The starting design is a 64-residue minibinder, two helices joined by a loop, set against a bacterial L,D-TPase catalytic domain-containing protein.

Target: MKEELNKAGVCILASVWLCGCASHAASPSSLQADKVVVAKGQRVLVLMSKENVLKTYHVALGKQPKGPKMREGDGKTPEGRYVIDSRNAKSRFHLALHISYPNADAQNARKLGVSPGGDIMIHGLPSGWGWMGALHTKWDWTDGCIAVTNAEIEEIWRAVPNGTPIEIRP

Starting design: MEFLIRALERTLRRYEQFLADAPERAARRARGPDPDDPFGEAEDRLEEAFLERMIKELVKAIRR

Folding the sequences together gives this model.
């Protein structure tokens, strides 16, 4: 009789600090991706580790999203294999991860005698637009970059170091 | 509908400022690359694309 009440009381105390400490709301830093996959047709960005899906995000792409990027200004998100080659914590789009375009796709632009473009990034919303949330991902609006929400770019930023391979599929 | 109208108003205000800043952006480009802002030109283009598309789509959504 007394023991059951005492155990319940101890569990209540443990639950109080357990709710504050054991809650997983503040432990997203355990996500570590070893590959990023973008499926343009599905409008998703997928974080992978050892062939398992860690997380999937809906994205906005370049305003002319079908097909590989062939030149600067064509509004296309590149296709192919790249790496994340720099990170910009001071981006006007909250946070930005830079993709190593151009590489093989630069050969297409060289054959055409034009600039392949560059500075293709994964990024959030402009400063002060966080209130828009996922609404902006209803349209492909970029110049070739890959856009997510501010909360989502924060997660991707923590999970994806420089050197991480990224594959952009049709 | 009130959310869409507020979104359009905020986007239009930012676009007005963006257009007003065009001479200063041109002056920065004329001075050459800025090592403290290496992606500034790319983000200028991206901001323009964002503002123009959001205005277009928000107007369409409000007219529905």
């Amino acid at each position: 009789m007394k023991e059951e009440l005492n155990k319940a009381g101890v569990c209540i105390l443990a639950s109080v600090w357990l709710c504050g400490c054991a809650s997983h709301a503040a432990s997203p830093s355990s996500l570590q991706a070893d590959k990023v996959v973008v499926a343009k047709g599905q409008r998703v960005l997928v974080l992978m580790s050892k062939e398992n899906v860690l997380k999937t995000y809906h994205v906005a792409l370049g305003k002319q999203p079908k097909g590989p990027k062939m030149r600067e200004g064509d509004g296309k998100t590149p296709e192919g294999r790249y790496v994340i080659d720099s990170r910009n914590a001071k981006s006007r789009f909250h946070l930005a991860l830079h993709i190593s375009y151009p590489n093989a796709d630069a050969q297409n632009a060289r054959k055409l005698g034009v600039s392949p473009g560059g500075d293709i990034m994964i990024h959030g919303l402009p400063s002060g637009w966080g209130w828009m949330g996922a609404l902006h991902t209803k349209w492909d609006w970029t110049d070739g970059c890959i856009a997510v929400t501010n909360a989502e770019i924060e997660e991707i930023w923590r999970a994806v170091p420089n050197g991480t391979p990224i594959e952009i599929r049709p | 509908m009130e959310f869409l109208i507020r979104a359009l108003e905020r986007t239009l205000r930012r676009y007005e400022q963006f257009l007003a800043d065009a001479p200063e952006r041109a002056a920065r480009r004329a001075r050459g690359p800025d090592p403290d802002d290496p992606f500034g030109e790319a983000e200028d283009r991206l901001e323009e694309a964002f503002l123009e598309r959001m205005i277009k789509e928000l107007v369409k959504a409000i007219r529905r």

All structures and binding effects here come from a structure prediction model, not from laboratory tests. Residues cited with numbers below 60 are the binder's, and the rest are the target's.

Helix 2 makes most of the contacts, running from the target's R92 past H123 to W139. Helix 1 leans on W129 and W131, and the loop reaches N88 and H98. Each candidate is built from, and compared with, the best design so far, called the reference.

F3 rests on W131, E43 bonds to S91 and R92, and R45 grazes D143. Does F3D/E43W/R45Y bind less well than the reference?

Prediction: Yes, far less well. No reliable pose emerges, so contacts cannot show which substitution is responsible.

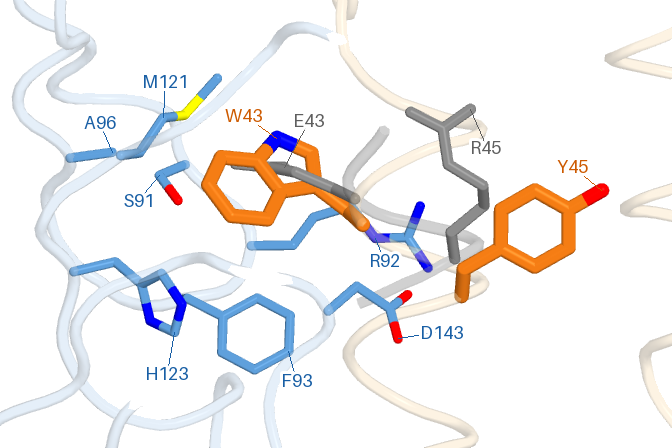
E43W and R45Y beside S91, R92 and D143, with old side chains gray, new ones orange and target residues blue. Each close-up shows one of several predicted models, with close polar atoms joined by dashes; the text counts only contacts that most of the models share.

R14 touches W129, F39 meets N88 and H98, and A42 touches D119. Would R14K/F39Q/A42G bind any differently?

Prediction: Yes, more weakly. K14 keeps W129, and Q39 hydrogen-bonds to N88 and touches M121, but H98 and D119 lose these partners. Reduced nonpolar packing may be the cost.

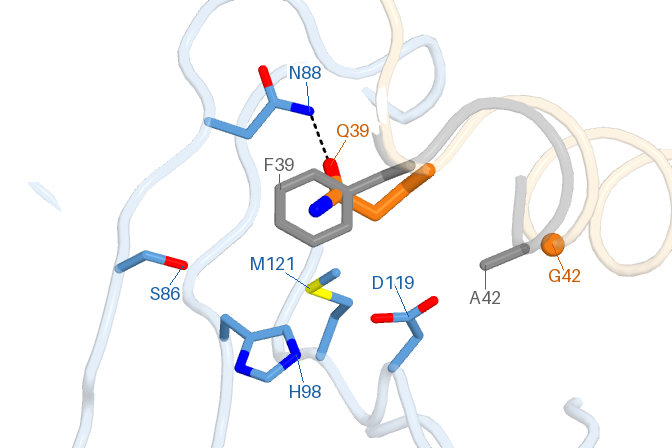
F39Q and A42G near N88, H98 and D119.

F39 lies on N88 and H98, and L46 sits among F93, H123, W141, T142 and C145. Which way does F39W/L46E shift affinity?

Prediction: Neither way, so the reference stays. W39 adds S86, R87, D119 and M121, while E46 hydrogen-bonds to H123 and the D143 backbone. The contacts do not explain why no gain follows.

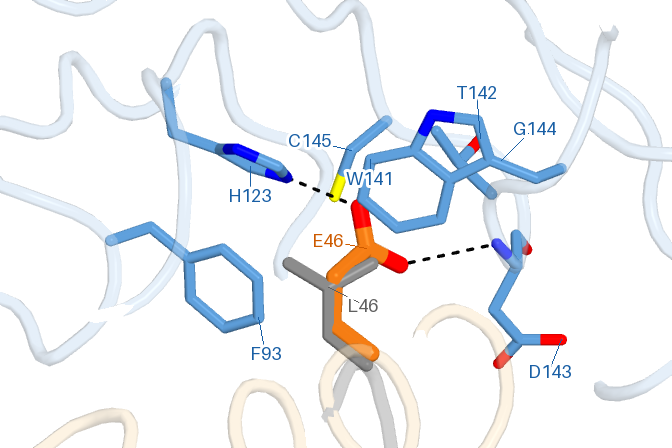
L46E among F93, H123, D143 and C145.

E43 forms a salt bridge with R92, and L46 lies against F93, H123 and W141. Does E43Y/L46D gain or lose affinity?

Prediction: It loses affinity. Y43 hydrogen-bonds to N88 and S91 but gives up the bridge. D46 bonds to H123 and the D143 backbone but misses W141 and T142. Either lost charge pairing or shorter reach could matter.

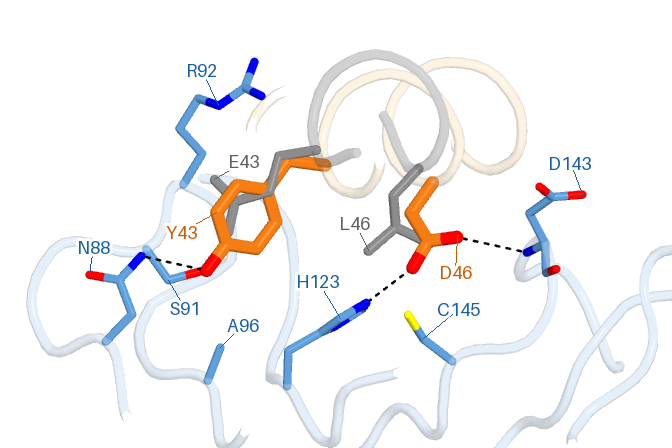
E43Y and L46D near S91, R92 and H123.

A7 contacts W131, and E57 contacts W139. Is A7M/E57M going to bind worse?

Prediction: No, about equally. Both methionines keep those partners and M57 adds M132, perhaps offset by losses elsewhere, including R53's bond to the D140 backbone.

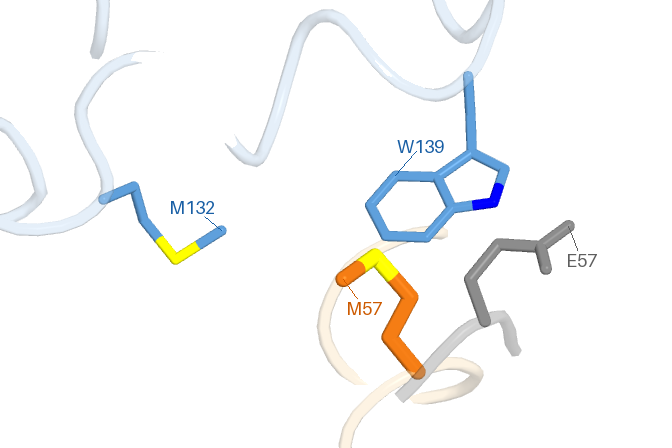
E57M beside M132 and W139.

D37, in the loop, has no lasting target contact, while L46 nestles by F93, H123 and C145. After D37E/L46E, does binding go down?

Prediction: No, it goes up, and this candidate becomes the reference. E37 remains unengaged, while E46 hydrogen-bonds to H123 and the D143 backbone, which leucine's side chain cannot do. That plausibly outweighs D143's nearby negative charge, although L46E brings no gain alongside F39W, so D37E may contribute.

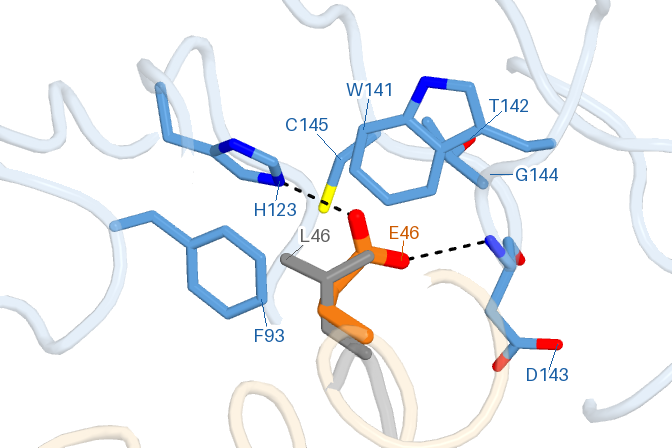
L46E with H123, T142, D143 and C145.

In this reference, R10 touches W129 and A49 touches T142. Does R10Y/A49S bind less well?

Prediction: No, just as well. Y10 and S49 add hydrogen bonds to the backbones of G128 and W141, respectively, which may merely replace bonds to water.

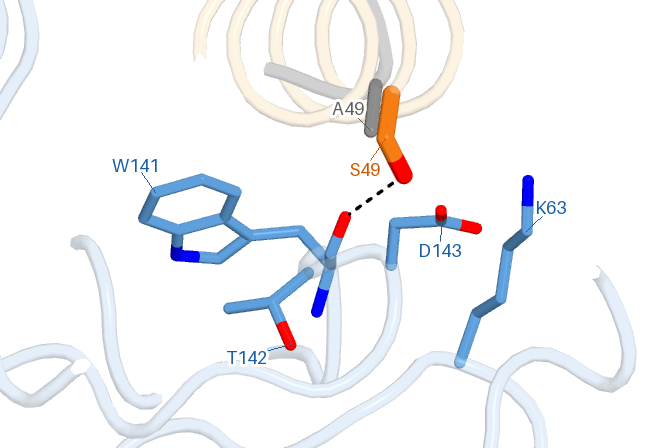
A49S beside W141 and T142.

R10 and T11 lean on W129, and R45 pairs with D143. Would R10H/T11R/R45D change binding?

Prediction: Yes, it becomes much weaker. H10 disengages, R11 bonds to the G128 backbone, and D45 hardly reaches D143. Replacing a salt bridge with two like charges is a likely contributor.

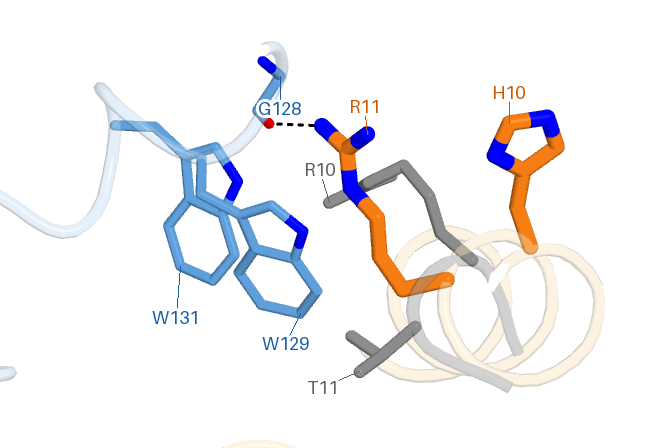
T11R and R10H near G128, W129 and W131.

R29 sits near the similarly charged R92, while E43 bonds to S91 and R92. In which direction does R29N/E43R move affinity?

Prediction: Sharply downward. N29 makes no lasting contact, and R43 lies against R92 and F93 without glutamate's hydrogen bonds or salt bridge. A positive charge beside R92 probably adds repulsion.

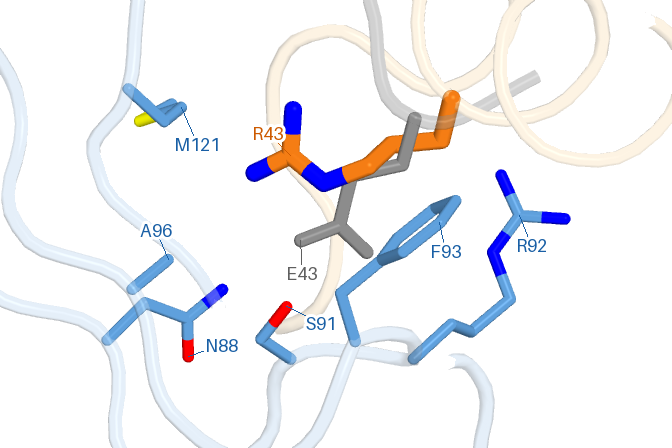
E43R facing S91, R92 and F93.

A42 touches D119, and F50 fits among P126, W129, M132 and W141. Does A42V/F50W gain or lose affinity?

Prediction: Neither; affinity is conserved. V42 adds M121 and W50 adds H136, while M54 loses M132. Phenylalanine may already fill this hydrophobic patch adequately.

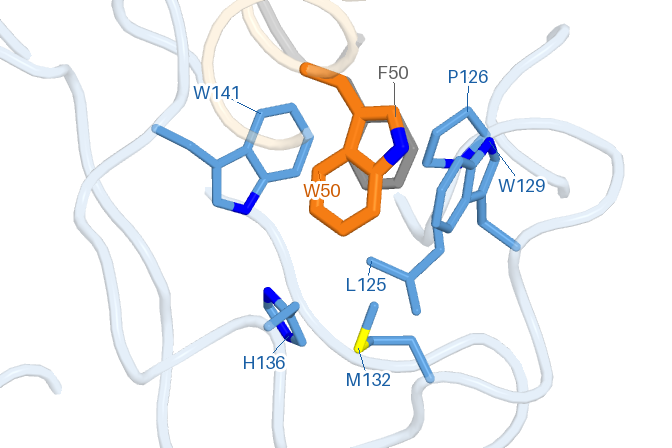
F50W among W129, M132, H136 and W141.

R10 meets W129, F39 covers N88, H98, D119 and M121, and M54 touches M132 and W139. Will R10Y/F39W/M54L bind worse?

Prediction: No, better, and all three substitutions enter the reference. Y10 stays on W129, W39 extends to S86 and R87, and L54 adds W129. Broader packing probably helps, but R10Y and F39W each appear in an earlier neutral candidate, and none of the three is isolated.

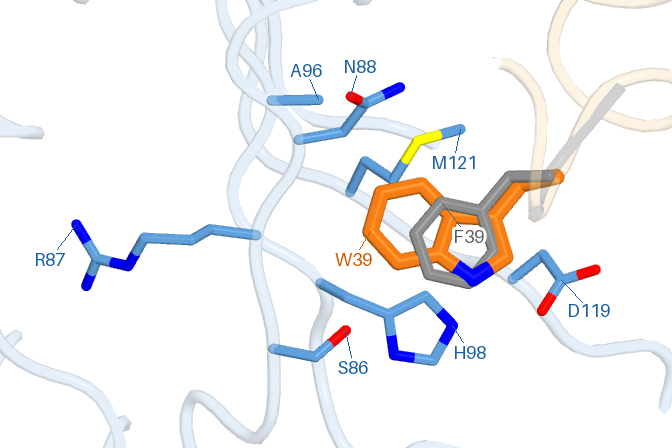
F39W against S86, R87, N88 and H98.

A49 touches T142, while R53 lies along W139 and W141 and bonds to the D140 backbone. Does binding drop after A49S/R53A?

Prediction: No, it stays level. S49 bonds to the W141 backbone, and A53 retains only W141. Either the arginine contributes little or the serine compensates.

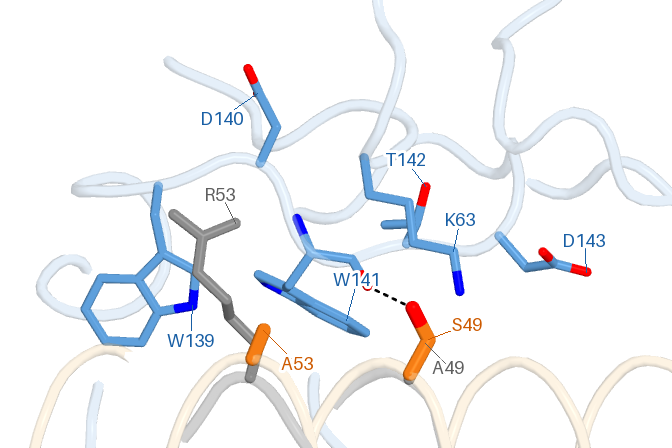
A49S and R53A near W139, D140 and W141.

D36 bonds to N88 and K90, A42 brushes D119 and M121, and E46 bonds to H123 and the D143 backbone. Would D36E/A42S/E46L bind differently?

Prediction: Yes, far more weakly. E36 keeps the K90 salt bridge but loses N88, S42 bonds to D119, and L46 packs without either hydrogen bond. This suggests that the H123 site rewards a polar partner, though the other substitutions may share the blame.

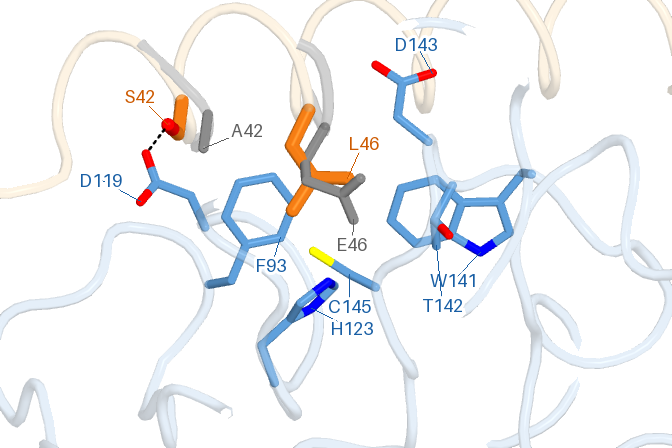
E46L and A42S near D119, H123 and D143.

R14 contacts the S127 backbone and W129, L54 sits among W129, M132 and W139, and E57 bonds to W139. Which way does R14G/L54D/E57I shift affinity?

Prediction: Steeply downward, with no dependable pose to inspect. Aspartate is probably costly in the hydrophobic patch, and glycine may destabilize helix 1.

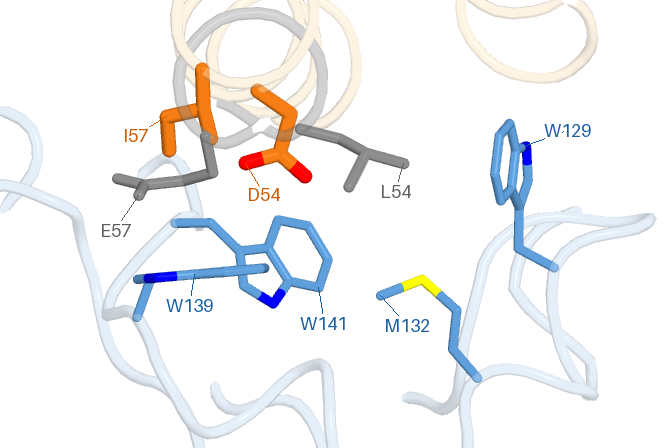
L54D and E57I laid onto the reference's pose, beside W129, M132 and W139.

E46 bonds to H123 and the D143 backbone, F50 contacts M132 and nearby tryptophans, and R53 spans W139 to W141. Does E46K/F50L/R53F gain or lose affinity?

Prediction: It loses a great deal. K46 forms neither hydrogen bond, L50 misses M132, and F53 drops the D140 bond. E43's salt bridge also disappears. Lysine's charged tip cannot accept hydrogen bonds as glutamate does, which may explain part of the loss.

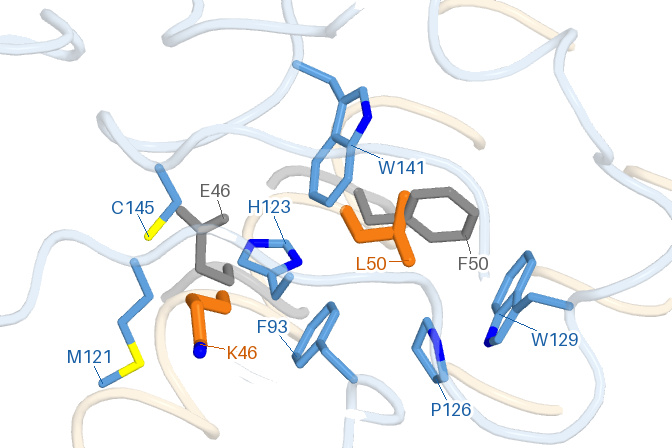
E46K and F50L near H123, W129 and W141.

R14 bonds to the S127 backbone, A49 touches T142, and E57 bonds to W139. Is R14D/A49F/E57V going to bind worse?

Prediction: Yes, much worse. D14 bonds to W129 instead, V57 only rests against W139, and F49 spreads to the target's K63 and D143 as R45 loses its packing on D143. Crowding and lost hydrogen bonds are both plausible causes.

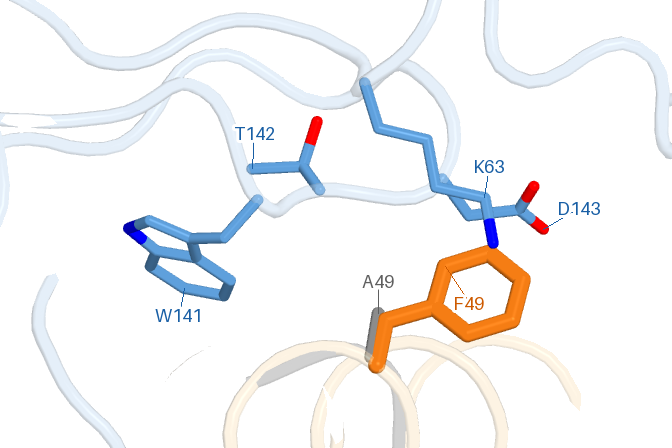
A49F beside the target's K63, T142 and D143.

D36 holds N88 and K90, A42 skims D119 and M121, and E43 bonds to S91 and R92. After D36S/A42M/E43D, does binding go down?

Prediction: Yes, it goes down. M42 reaches D143 and C145, but S36 loses its bonds and D43 merely touches R92 and F93. Aspartate keeps the charge yet seems too short to reproduce glutamate's bonds.

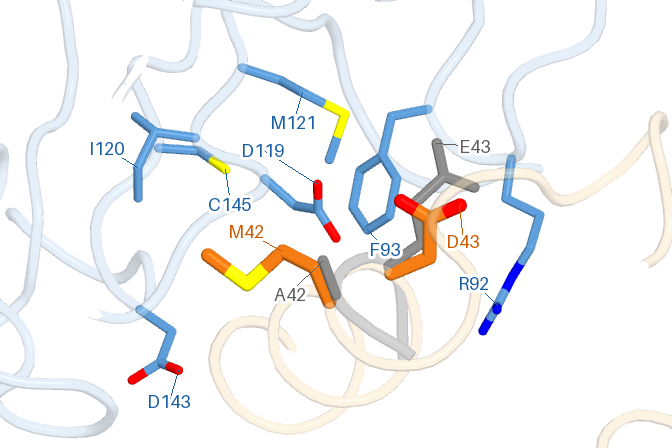
E43D and A42M near R92, F93, M121 and C145.

The best design overall carries R10Y/D37E/F39W/L46E/M54L and is predicted to bind far better than the start, with a confidently modelled interface.

Final design: MEFLIRALEYTLRRYEQFLADAPERAARRARGPDPDEPWGEAEDREEEAFLERLIKELVKAIRR

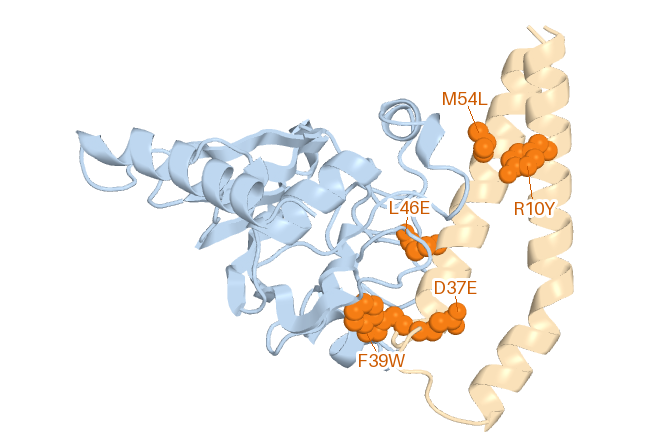
The final complex, with the target pale blue, the binder pale orange and side chains that differ from the start as orange spheres.

What does this target want from a binder?

The predictions favor two glutamates on helix 2. E43 engages S91 and R92, supported by D44 and E47, while E46 bonds to H123 and the D143 backbone, with R45 pairing with D143 alongside. They also favor hydrophobic packing on either side: an aromatic residue at 39 against N88 and H98, another at 50, and a nonpolar one such as leucine at 54 near W129, M132 and W139. Helix 1 covers W129 through positions 10, 11 and 14, and D36 ties the loop to N88 and K90.

Since substitutions always come in groups, individual effects remain inferences. The predictions argue against replacing E43, putting lysine at 46 or restoring leucine there, placing acids at 45 or 54, and adding a bulky ring at 49. Extra contacts alone often leave predicted affinity unchanged.